The target is a helix-turn-helix domain-containing protein from Gammaproteobacteria: MKHINSLSTTVSHLPGPQRLIRICEMLDLLNCSRTTLYRWVISGEFPAPKKRAGRTMGWTVTQYQQWLDNCC

The starting antibody Fv, with heavy (HC) and light (LC) chains each numbered sequentially: VH: EVQLVQSGAEVKKPGESLKISCKGSGYGFNSQFIAWVRQMPGKGLEWMGMIAFRSSITRYSPSFQGQVTISADKSITTAYLQWSSLKASDTAMYYCARNPATDEDDSSYWGQGTLVTVSS VL: DIVMTQTPLSSPVTLGQPASISCRSSQSLSNEYVDNDLSWLQQRPGQPPRLLIYKASNRASGVPDRFSGSGAGTDFTLKISRVEAEDVGVYYCMQLLTLPATFGGGTKVEIK

Folding the sequences together gives this model.
Amino acid sequence: MKHINSLSTTVSHLPGPQRLIRICEMLDLLNCSRTTLYRWVISGEFPAPKKRAGRTMGWTVTQYQQWLDNCC
Amino acid sequence: EVQLVQSGAEVKKPGESLKISCKGSGYGFNSQFIAWVRQMPGKGLEWMGMIAFRSSITRYSPSFQGQVTISADKSITTAYLQWSSLKASDTAMYYCARNPATDEDDSSYWGQGTLVTVSS
Amino acid sequence: DIVMTQTPLSSPVTLGQPASISCRSSQSLSNEYVDNDLSWLQQRPGQPPRLLIYKASNRASGVPDRFSGSGAGTDFTLKISRVEAEDVGVYYCMQLLTLPATFGGGTKVEIK
Repeated sequence: MKHINSLSTTVSHLPGPQRLIRICEMLDLLNCSRTTLYRWVISGEFPAPKKRAGRTMGWTVTQYQQWLDNCC
Repeated sequence: EVQLVQSGAEVKKPGESLKISCKGSGYGFNSQFIAWVRQMPGKGLEWMGMIAFRSSITRYSPSFQGQVTISADKSITTAYLQWSSLKASDTAMYYCARNPATDEDDSSYWGQGTLVTVSS
Repeated sequence: DIVMTQTPLSSPVTLGQPASISCRSSQSLSNEYVDNDLSWLQQRPGQPPRLLIYKASNRASGVPDRFSGSGAGTDFTLKISRVEAEDVGVYYCMQLLTLPATFGGGTKVEIK
């Protein structure tokens, strides 16, 4: 009911909810298997995901974009 | 097809330096991880460490940390294993290999081995 | 480090008969990413190792179907349904779930 407006122009510097890329979505983005993604993470070739209380929550879009910018 | 071709056998004396190579070819090699594996005469396999070609990040087994140097030159798709001062106990066969297969690539890629003999 | 324990150390087998090799890990080889990240390698006399099985039960490219892997968690088995002369060699289990990667001590298969 409340529509989206241009509120971002007033206090948009405050961080909004962080969108996390879950493992399944990351596999689609990277076009790789779950095992391949895991091996990239443990080797340091791909950034470690954000965790909360030992649980993998996923990666931020910023983490993925930064990795893409440094790729190849 | 990915291929791993290693440099030839070496006969060395204790205290000498050595750098052996593992040259890869094939599509997508620079996105691979190359491991080094030691096999002492009559013994089993020991994982020494690995290197990621894209980033040059290396990871070592604690048993080999500080004992060898793993490096790569991605312009010629070659990984290296290097000793600054060989010991007689370094006498072994050394293999390079791609890490174990994944669901999207189930091929086996091992080099032919490089025999290193270190004797007085 | 994850310790990998193989049994038997030696398996003399009559040609055409089955062989069975066991590998036990000191920790589970599964986590939230992967299940049963256990590989089996074959090393024929005078040759480099060759991948046979990955993720406990998947045959690598070009591996005959007489080789099969099974198991989960910490207990894994490699079976050769009918041993052929070319199957002589040493077999190793390997994990890469955690670094450093580790190998079992090996099982020598030979024809008696």

Every structure and outcome here reflects a computational prediction of the interface rather than a lab measurement.

Given LC Asn31→Arg, predicted binding dropped relative to the starting design. This CDR-L1 asparagine had hydrogen-bonded to target Tyr38 and rested against it. The mutant could not be placed reliably, so a poor fit for the long, charged arginine is only an inference.

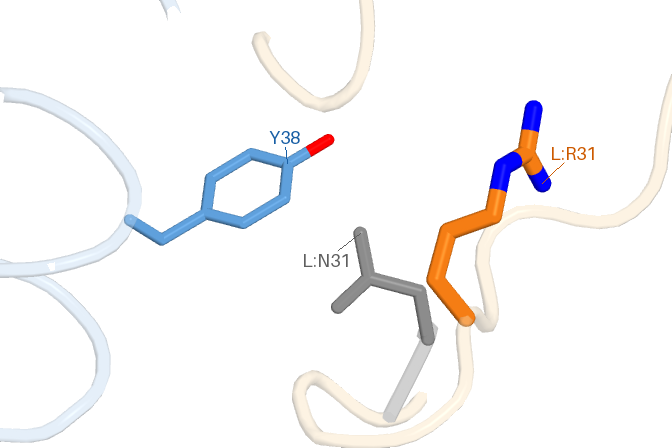
LC Asn31→Arg beside target Tyr38, with the old side chain in gray, the new one in orange and the target in blue. Here and below, any dashes link polar atoms that lie close in one sampled model; only those that persist from model to model count as bonds in the text.

The HC Thr102→Ser/LC Asn31→Leu/LC Glu32→Ser mutant had lower predicted affinity than the starting design, and no dependable binding mode. HC Thr102 had only grazed the target, whereas LC Asn31 and Glu32 had hydrogen-bonded to target Tyr38 and Thr56, respectively. Disturbing those bonds may have mattered, but the mutations were not separated.

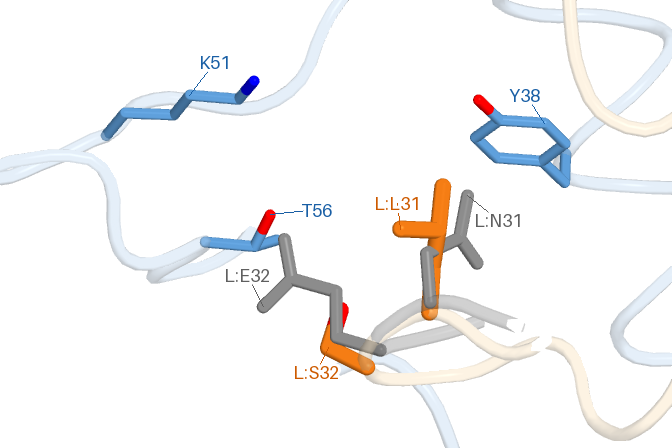
LC Glu32→Ser/LC Asn31→Leu with target Tyr38, Lys51 and Thr56.

With HC Asp103→Ser, modelled binding came out about equal, and the starting design remained the current lead. The CDR-H3 aspartate had merely brushed target Ser33 and the serine found no steady partner, so there was apparently little to lose.

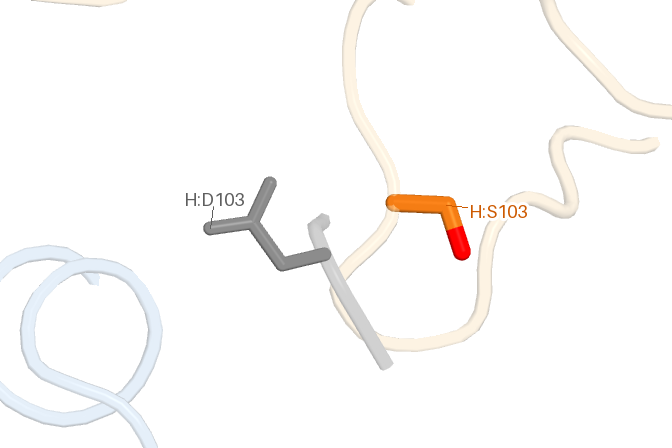
HC Asp103→Ser, with the old binder overlaid on the new pose and no target residue near enough to draw.

The predicted effect of HC Thr102→Ile/LC Asn31→Asp/LC Tyr33→Leu on binding was detrimental. LC Tyr33 had lain against target Ile23 and Tyr38, and the latter was also the partner of LC Asn31. No trustworthy pose emerged to explain the loss, although all the mutants with that problem so far had replaced LC Asn31.

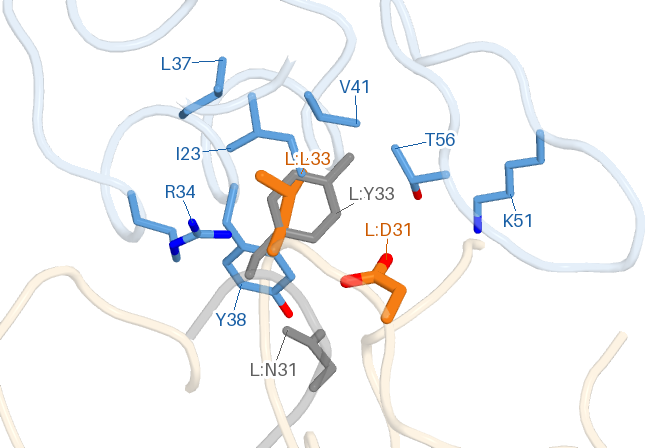
LC Tyr33→Leu/LC Asn31→Asp near target Ile23, Arg34, Leu37 and Tyr38.

Introduced alone, LC Tyr33→Phe improved the predicted affinity, and this mutant became the current lead. The residue kept its backbone hydrogen bond to target Arg34 and its packing against target Ile23 and Tyr38, and now reached target Leu37 and Trp59 too. Removing the hydroxyl probably let the ring settle into this largely hydrophobic patch without the cost of burying a polar group.

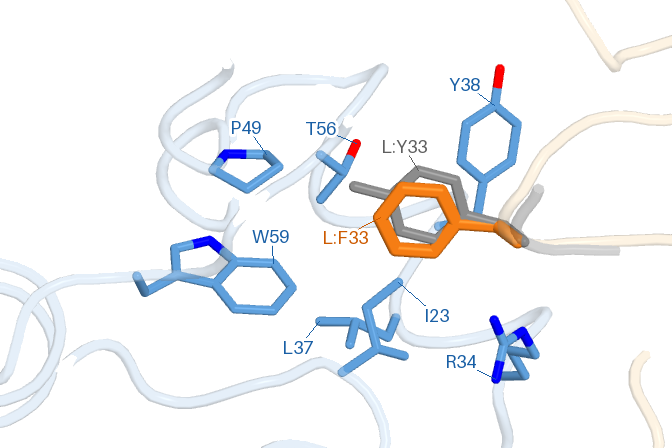
LC Tyr33→Phe among target Ile23, Leu37, Tyr38 and Trp59.

For HC Ile57→Leu/LC Glu32→Asp, the computed call was better, and both were carried forward. In CDR-H2, leucine sat against target Gly44 as isoleucine had. The shorter aspartate kept the hydrogen bonds to target Arg34 and Thr56. Elsewhere, HC Arg59 gained a hydrogen bond to the backbone of target Ile42 and LC Phe33 leaned on target Arg34, while LC Asn31 and Val34 lost some packing. The gain may have come from a small resettling of the interface, which neither mutation can claim alone.

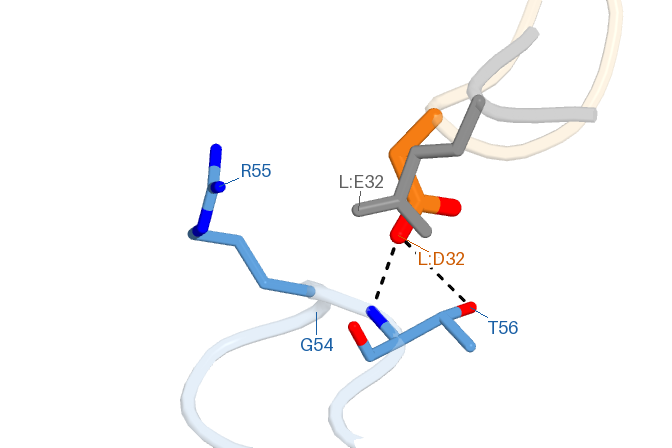
LC Glu32→Asp beside target Gly54, Arg55 and Thr56.

Given LC Leu96→Trp, predicted binding stayed level, and the mutation was not kept. Either residue at this CDR-L3 position lay against target Arg39 and hydrogen-bonded to it through the backbone. The site seemed to have room for a large ring without rewarding it.

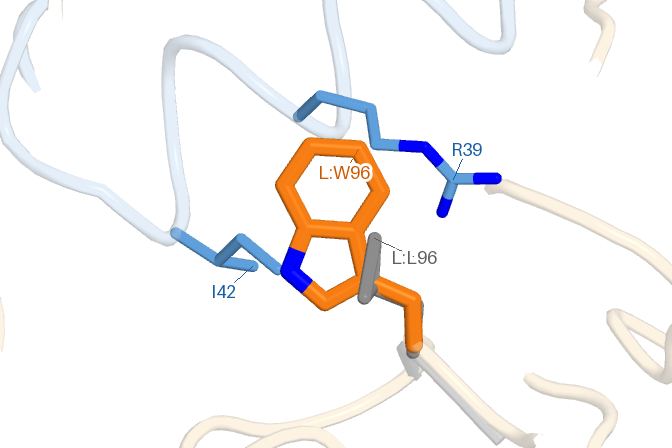
LC Leu96→Trp with target Arg39 and Ile42.

The HC Ser55→Tyr mutant's modelled affinity was lower than the current lead's. The small CDR-H2 serine had hydrogen-bonded to target Glu45, while tyrosine only skimmed target Glu45, Trp67 and Asn70. Its hydroxyl presumably sat too far out to serve the same carboxylate.

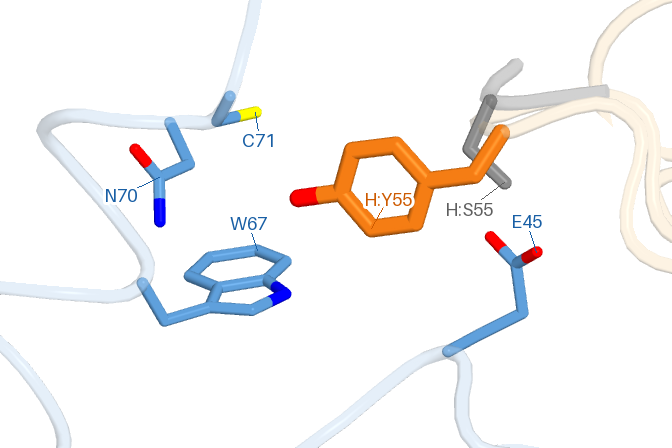
HC Ser55→Tyr near target Glu45, Trp67, Asn70 and Cys71.

With HC Arg54→Phe/HC Ser55→Tyr/LC Leu96→Gln, computed binding came out weaker than for the current lead. Both new rings touched target Glu45, and their backbones hydrogen-bonded to it, but the salt bridge from HC Arg54 was gone. LC Gln96 stayed against target Arg39 without the backbone hydrogen bond. Aromatic packing may have been a poor exchange for charge pairing, though the blame could be shared.

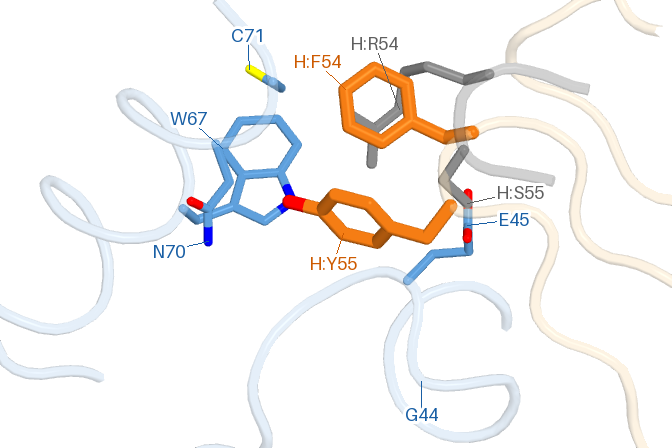
HC Arg54→Phe/HC Ser55→Tyr around target Glu45, Trp67, Asn70 and Cys71.

The effect of HC Asp103→Thr/LC Leu96→Tyr/LC Leu97→Phe on predicted binding was favorable, and all three entered the current lead. HC Asp103 had by now been resting on target Thr35, and threonine added packing and a hydrogen bond to target Thr36. LC Tyr96 and Phe97 took over the leucines' contacts with target Arg39 and Tyr38, although the backbone bond from LC position 96 disappeared, as did a bond from LC Lys55 to target Thr35. Rings generally pack well against arginine and tyrosine, so any of the mutations could have helped.

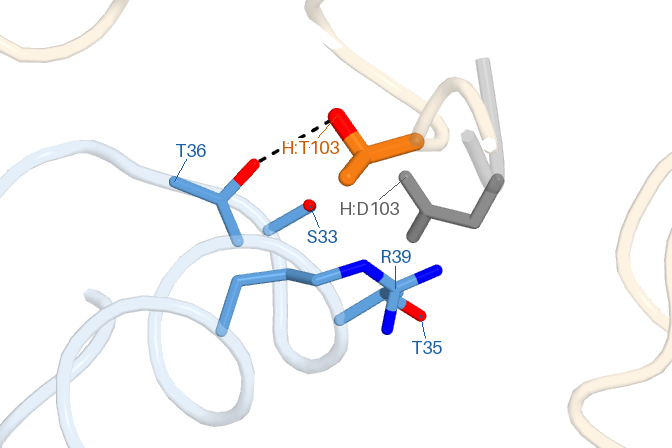
HC Asp103→Thr with target Ser33, Thr35, Thr36 and Arg39.

Introduced together, HC Ser55→His/LC Phe33→Glu severely compromised the predicted affinity. Histidine preserved the hydrogen bond to target Glu45. Glutamate kept the backbone bond to target Arg34 but lost the ring's contacts with target Ile23, Leu37 and Trp59. A charge at that hydrophobic patch was the likelier cause, though it was not tested alone.

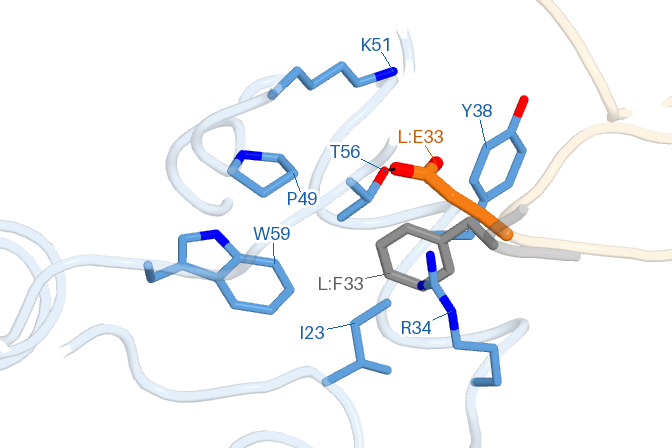
LC Phe33→Glu among target Ile23, Arg34, Tyr38, Thr56 and Trp59.

For HC Phe33→Thr/LC Phe33→Ile, the computed call was worse. The CDR-H1 ring had covered target Trp40, Ser43 and Glu45. Threonine hardly reached that glutamate, and HC Ser55 lost its hydrogen bond to it. LC Ile33 touched target Tyr38 and Thr56 but missed target Ile23, Leu37 and Trp59, suggesting that hydrophobicity alone could not replace a ring's shape and reach.

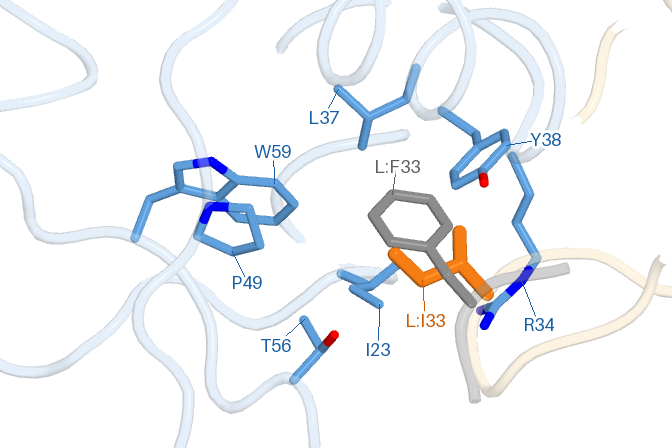
LC Phe33→Ile with target Ile23, Leu37, Tyr38, Thr56 and Trp59.

Given HC Glu104→Thr/LC Phe97→Ile, modelled binding dropped. The glutamate had hydrogen-bonded to target Ser33 and Thr35. The shorter threonine lost those bonds, and neighboring HC Asp105 lost part of its hold on target Ser33. LC Ile97 kept the same kinds of contact with target Tyr38, so the visible damage pointed toward CDR-H3 without clearing the LC mutation.

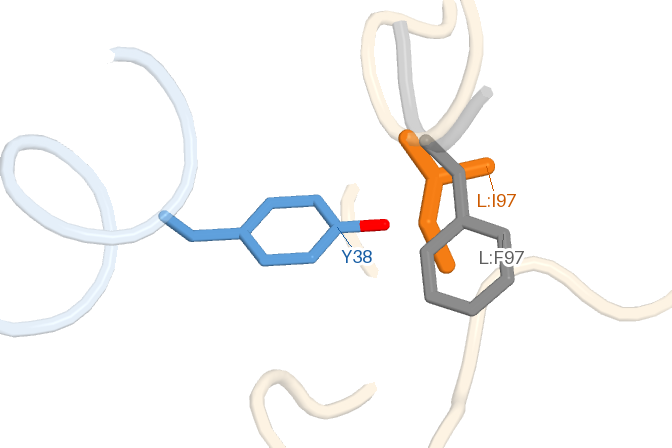
LC Phe97→Ile beside target Tyr38.

The LC Phe33→Tyr/LC Tyr96→Leu mutant, which restored two starting residues, had lower predicted affinity than the current lead. LC Leu96 regained its backbone bond to target Arg39, but LC Tyr33 no longer packed against target Arg34 or Trp59. This agreed with the earlier preference for phenylalanine there.

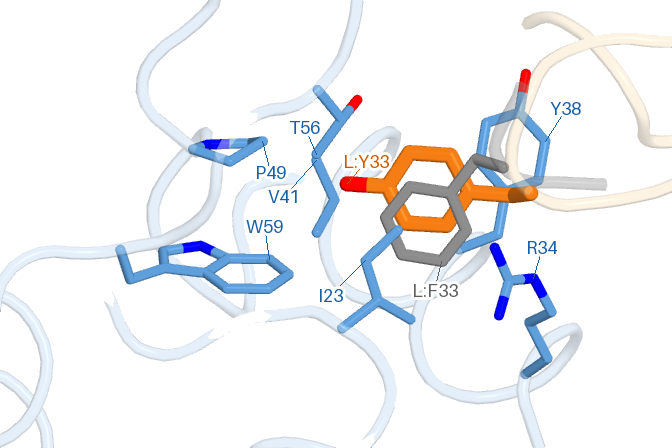
LC Phe33→Tyr near target Ile23, Arg34, Tyr38 and Trp59.

With HC Phe33→Tyr/HC Asp105→Ile/LC Phe97→Thr, predicted binding came out far weaker. HC Tyr33 added hydrogen bonds to target Ser43 and Glu45, and LC Thr97 still met target Tyr38. HC Asp105, however, had touched target Cys32 and hydrogen-bonded to target Ser33 and Thr36, and isoleucine made no lasting contact. Losing that polar network plausibly outweighed the new bonds, though the other mutations may also have hurt.

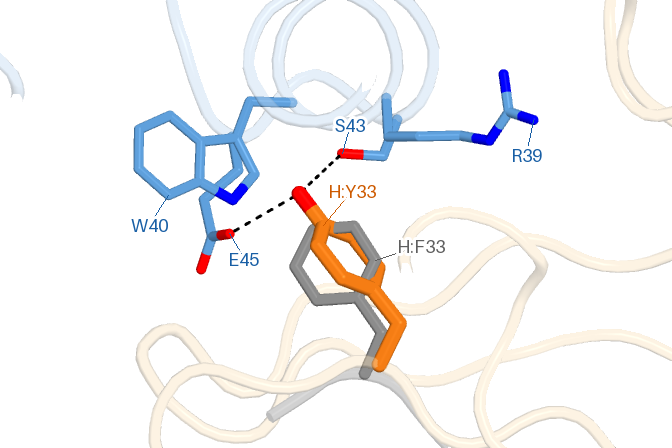
HC Phe33→Tyr with target Arg39, Trp40, Ser43 and Glu45.

The modelled effect of LC Phe33→Met/LC Val34→Gln on binding was strongly detrimental. Methionine still reached target Ile23, Tyr38 and Trp59 but stopped packing against target Arg34 and Leu37, while glutamine added a hydrogen bond to target Thr35. A flexible chain may fill the patch less well than a ring, but the contacts did not explain so large a loss.

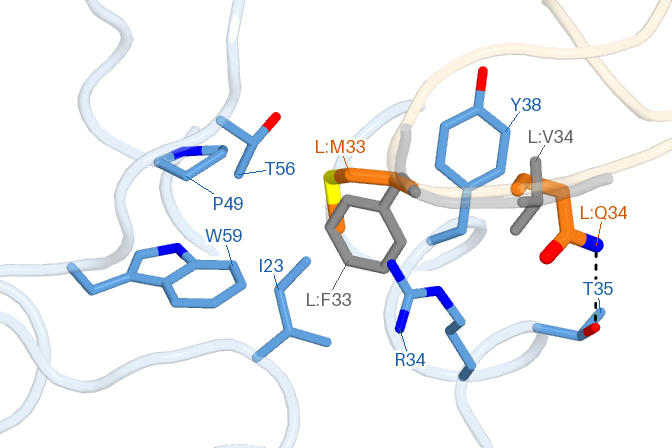
LC Phe33→Met/LC Val34→Gln among target Ile23, Arg34, Thr35, Tyr38 and Trp59.

Introduced into the current lead, HC Asn30→Asp left the predicted affinity about unchanged and was not kept. The CDR-H1 asparagine had only grazed target Trp40, and aspartate made no consistent contact, as might be expected at the rim of an interface.

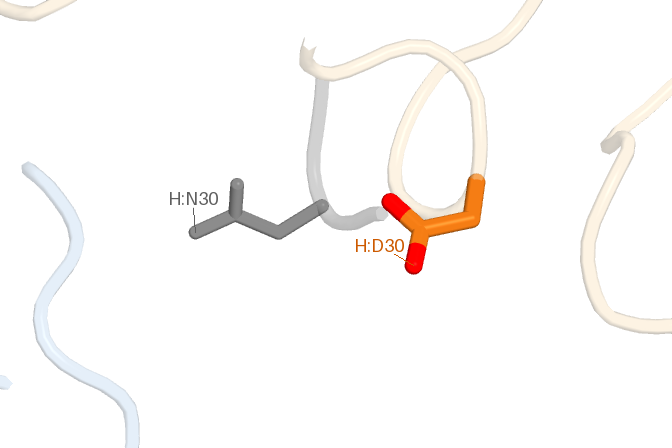
HC Asn30→Asp, with the old binder overlaid on the new pose and no target residue within drawing range.

The best design overall carried HC Ile57→Leu/HC Asp103→Thr/LC Glu32→Asp/LC Tyr33→Phe/LC Leu96→Tyr/LC Leu97→Phe. It was predicted to bind far better than the start, with a confidently modelled interface.

Its sequence: VH: EVQLVQSGAEVKKPGESLKISCKGSGYGFNSQFIAWVRQMPGKGLEWMGMIAFRSSLTRYSPSFQGQVTISADKSITTAYLQWSSLKASDTAMYYCARNPATTEDDSSYWGQGTLVTVSS VL: DIVMTQTPLSSPVTLGQPASISCRSSQSLSNDFVDNDLSWLQQRPGQPPRLLIYKASNRASGVPDRFSGSGAGTDFTLKISRVEAEDVGVYYCMQYFTLPATFGGGTKVEIK

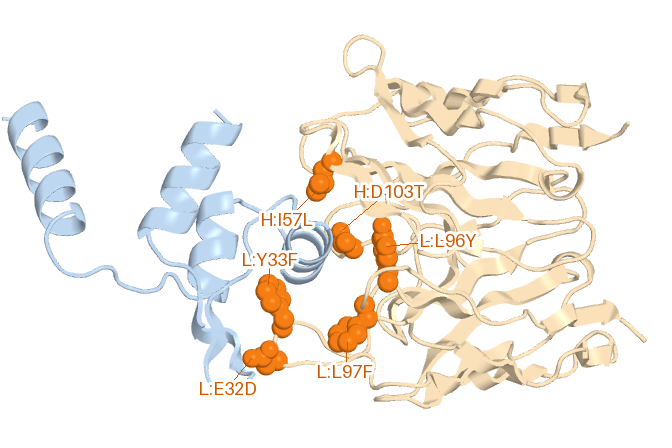
The whole final complex, with the target in pale blue, the binder in pale orange and side chains that differ from the start as orange spheres.

The predictions most clearly favored phenylalanine at LC 33, against target Ile23, Leu37, Tyr38 and Trp59. It was the only improvement isolated by a single mutation. Nearby, the best design used LC Asn31 to hydrogen-bond to target Tyr38, LC Asp32 to engage target Thr56, and the never-varied LC Asp37 to pair with target Arg39. Rings at LC 96 and 97 fitted against target Arg39 and Tyr38, though their individual benefit remained unproven.

On the HC side, the predictions favored Phe33 over target Trp40 and Ser43, with positively charged Arg54 and small, polar Ser55 at target Glu45, and aliphatic Leu57 at target Gly44. In CDR-H3 they favored the polar run of Thr103, Glu104 and Asp105, hydrogen-bonding across target Ser33, Thr35 and Thr36.

Tyrosine was disfavored at both HC 55 and LC 33, as was arginine at LC 31. On the less direct evidence of combined mutations, the predictions also argued against other replacements of LC Asn31, a nonaromatic residue at position 33 of either antibody chain, and giving up the charged side chains at HC 54, 104 and 105.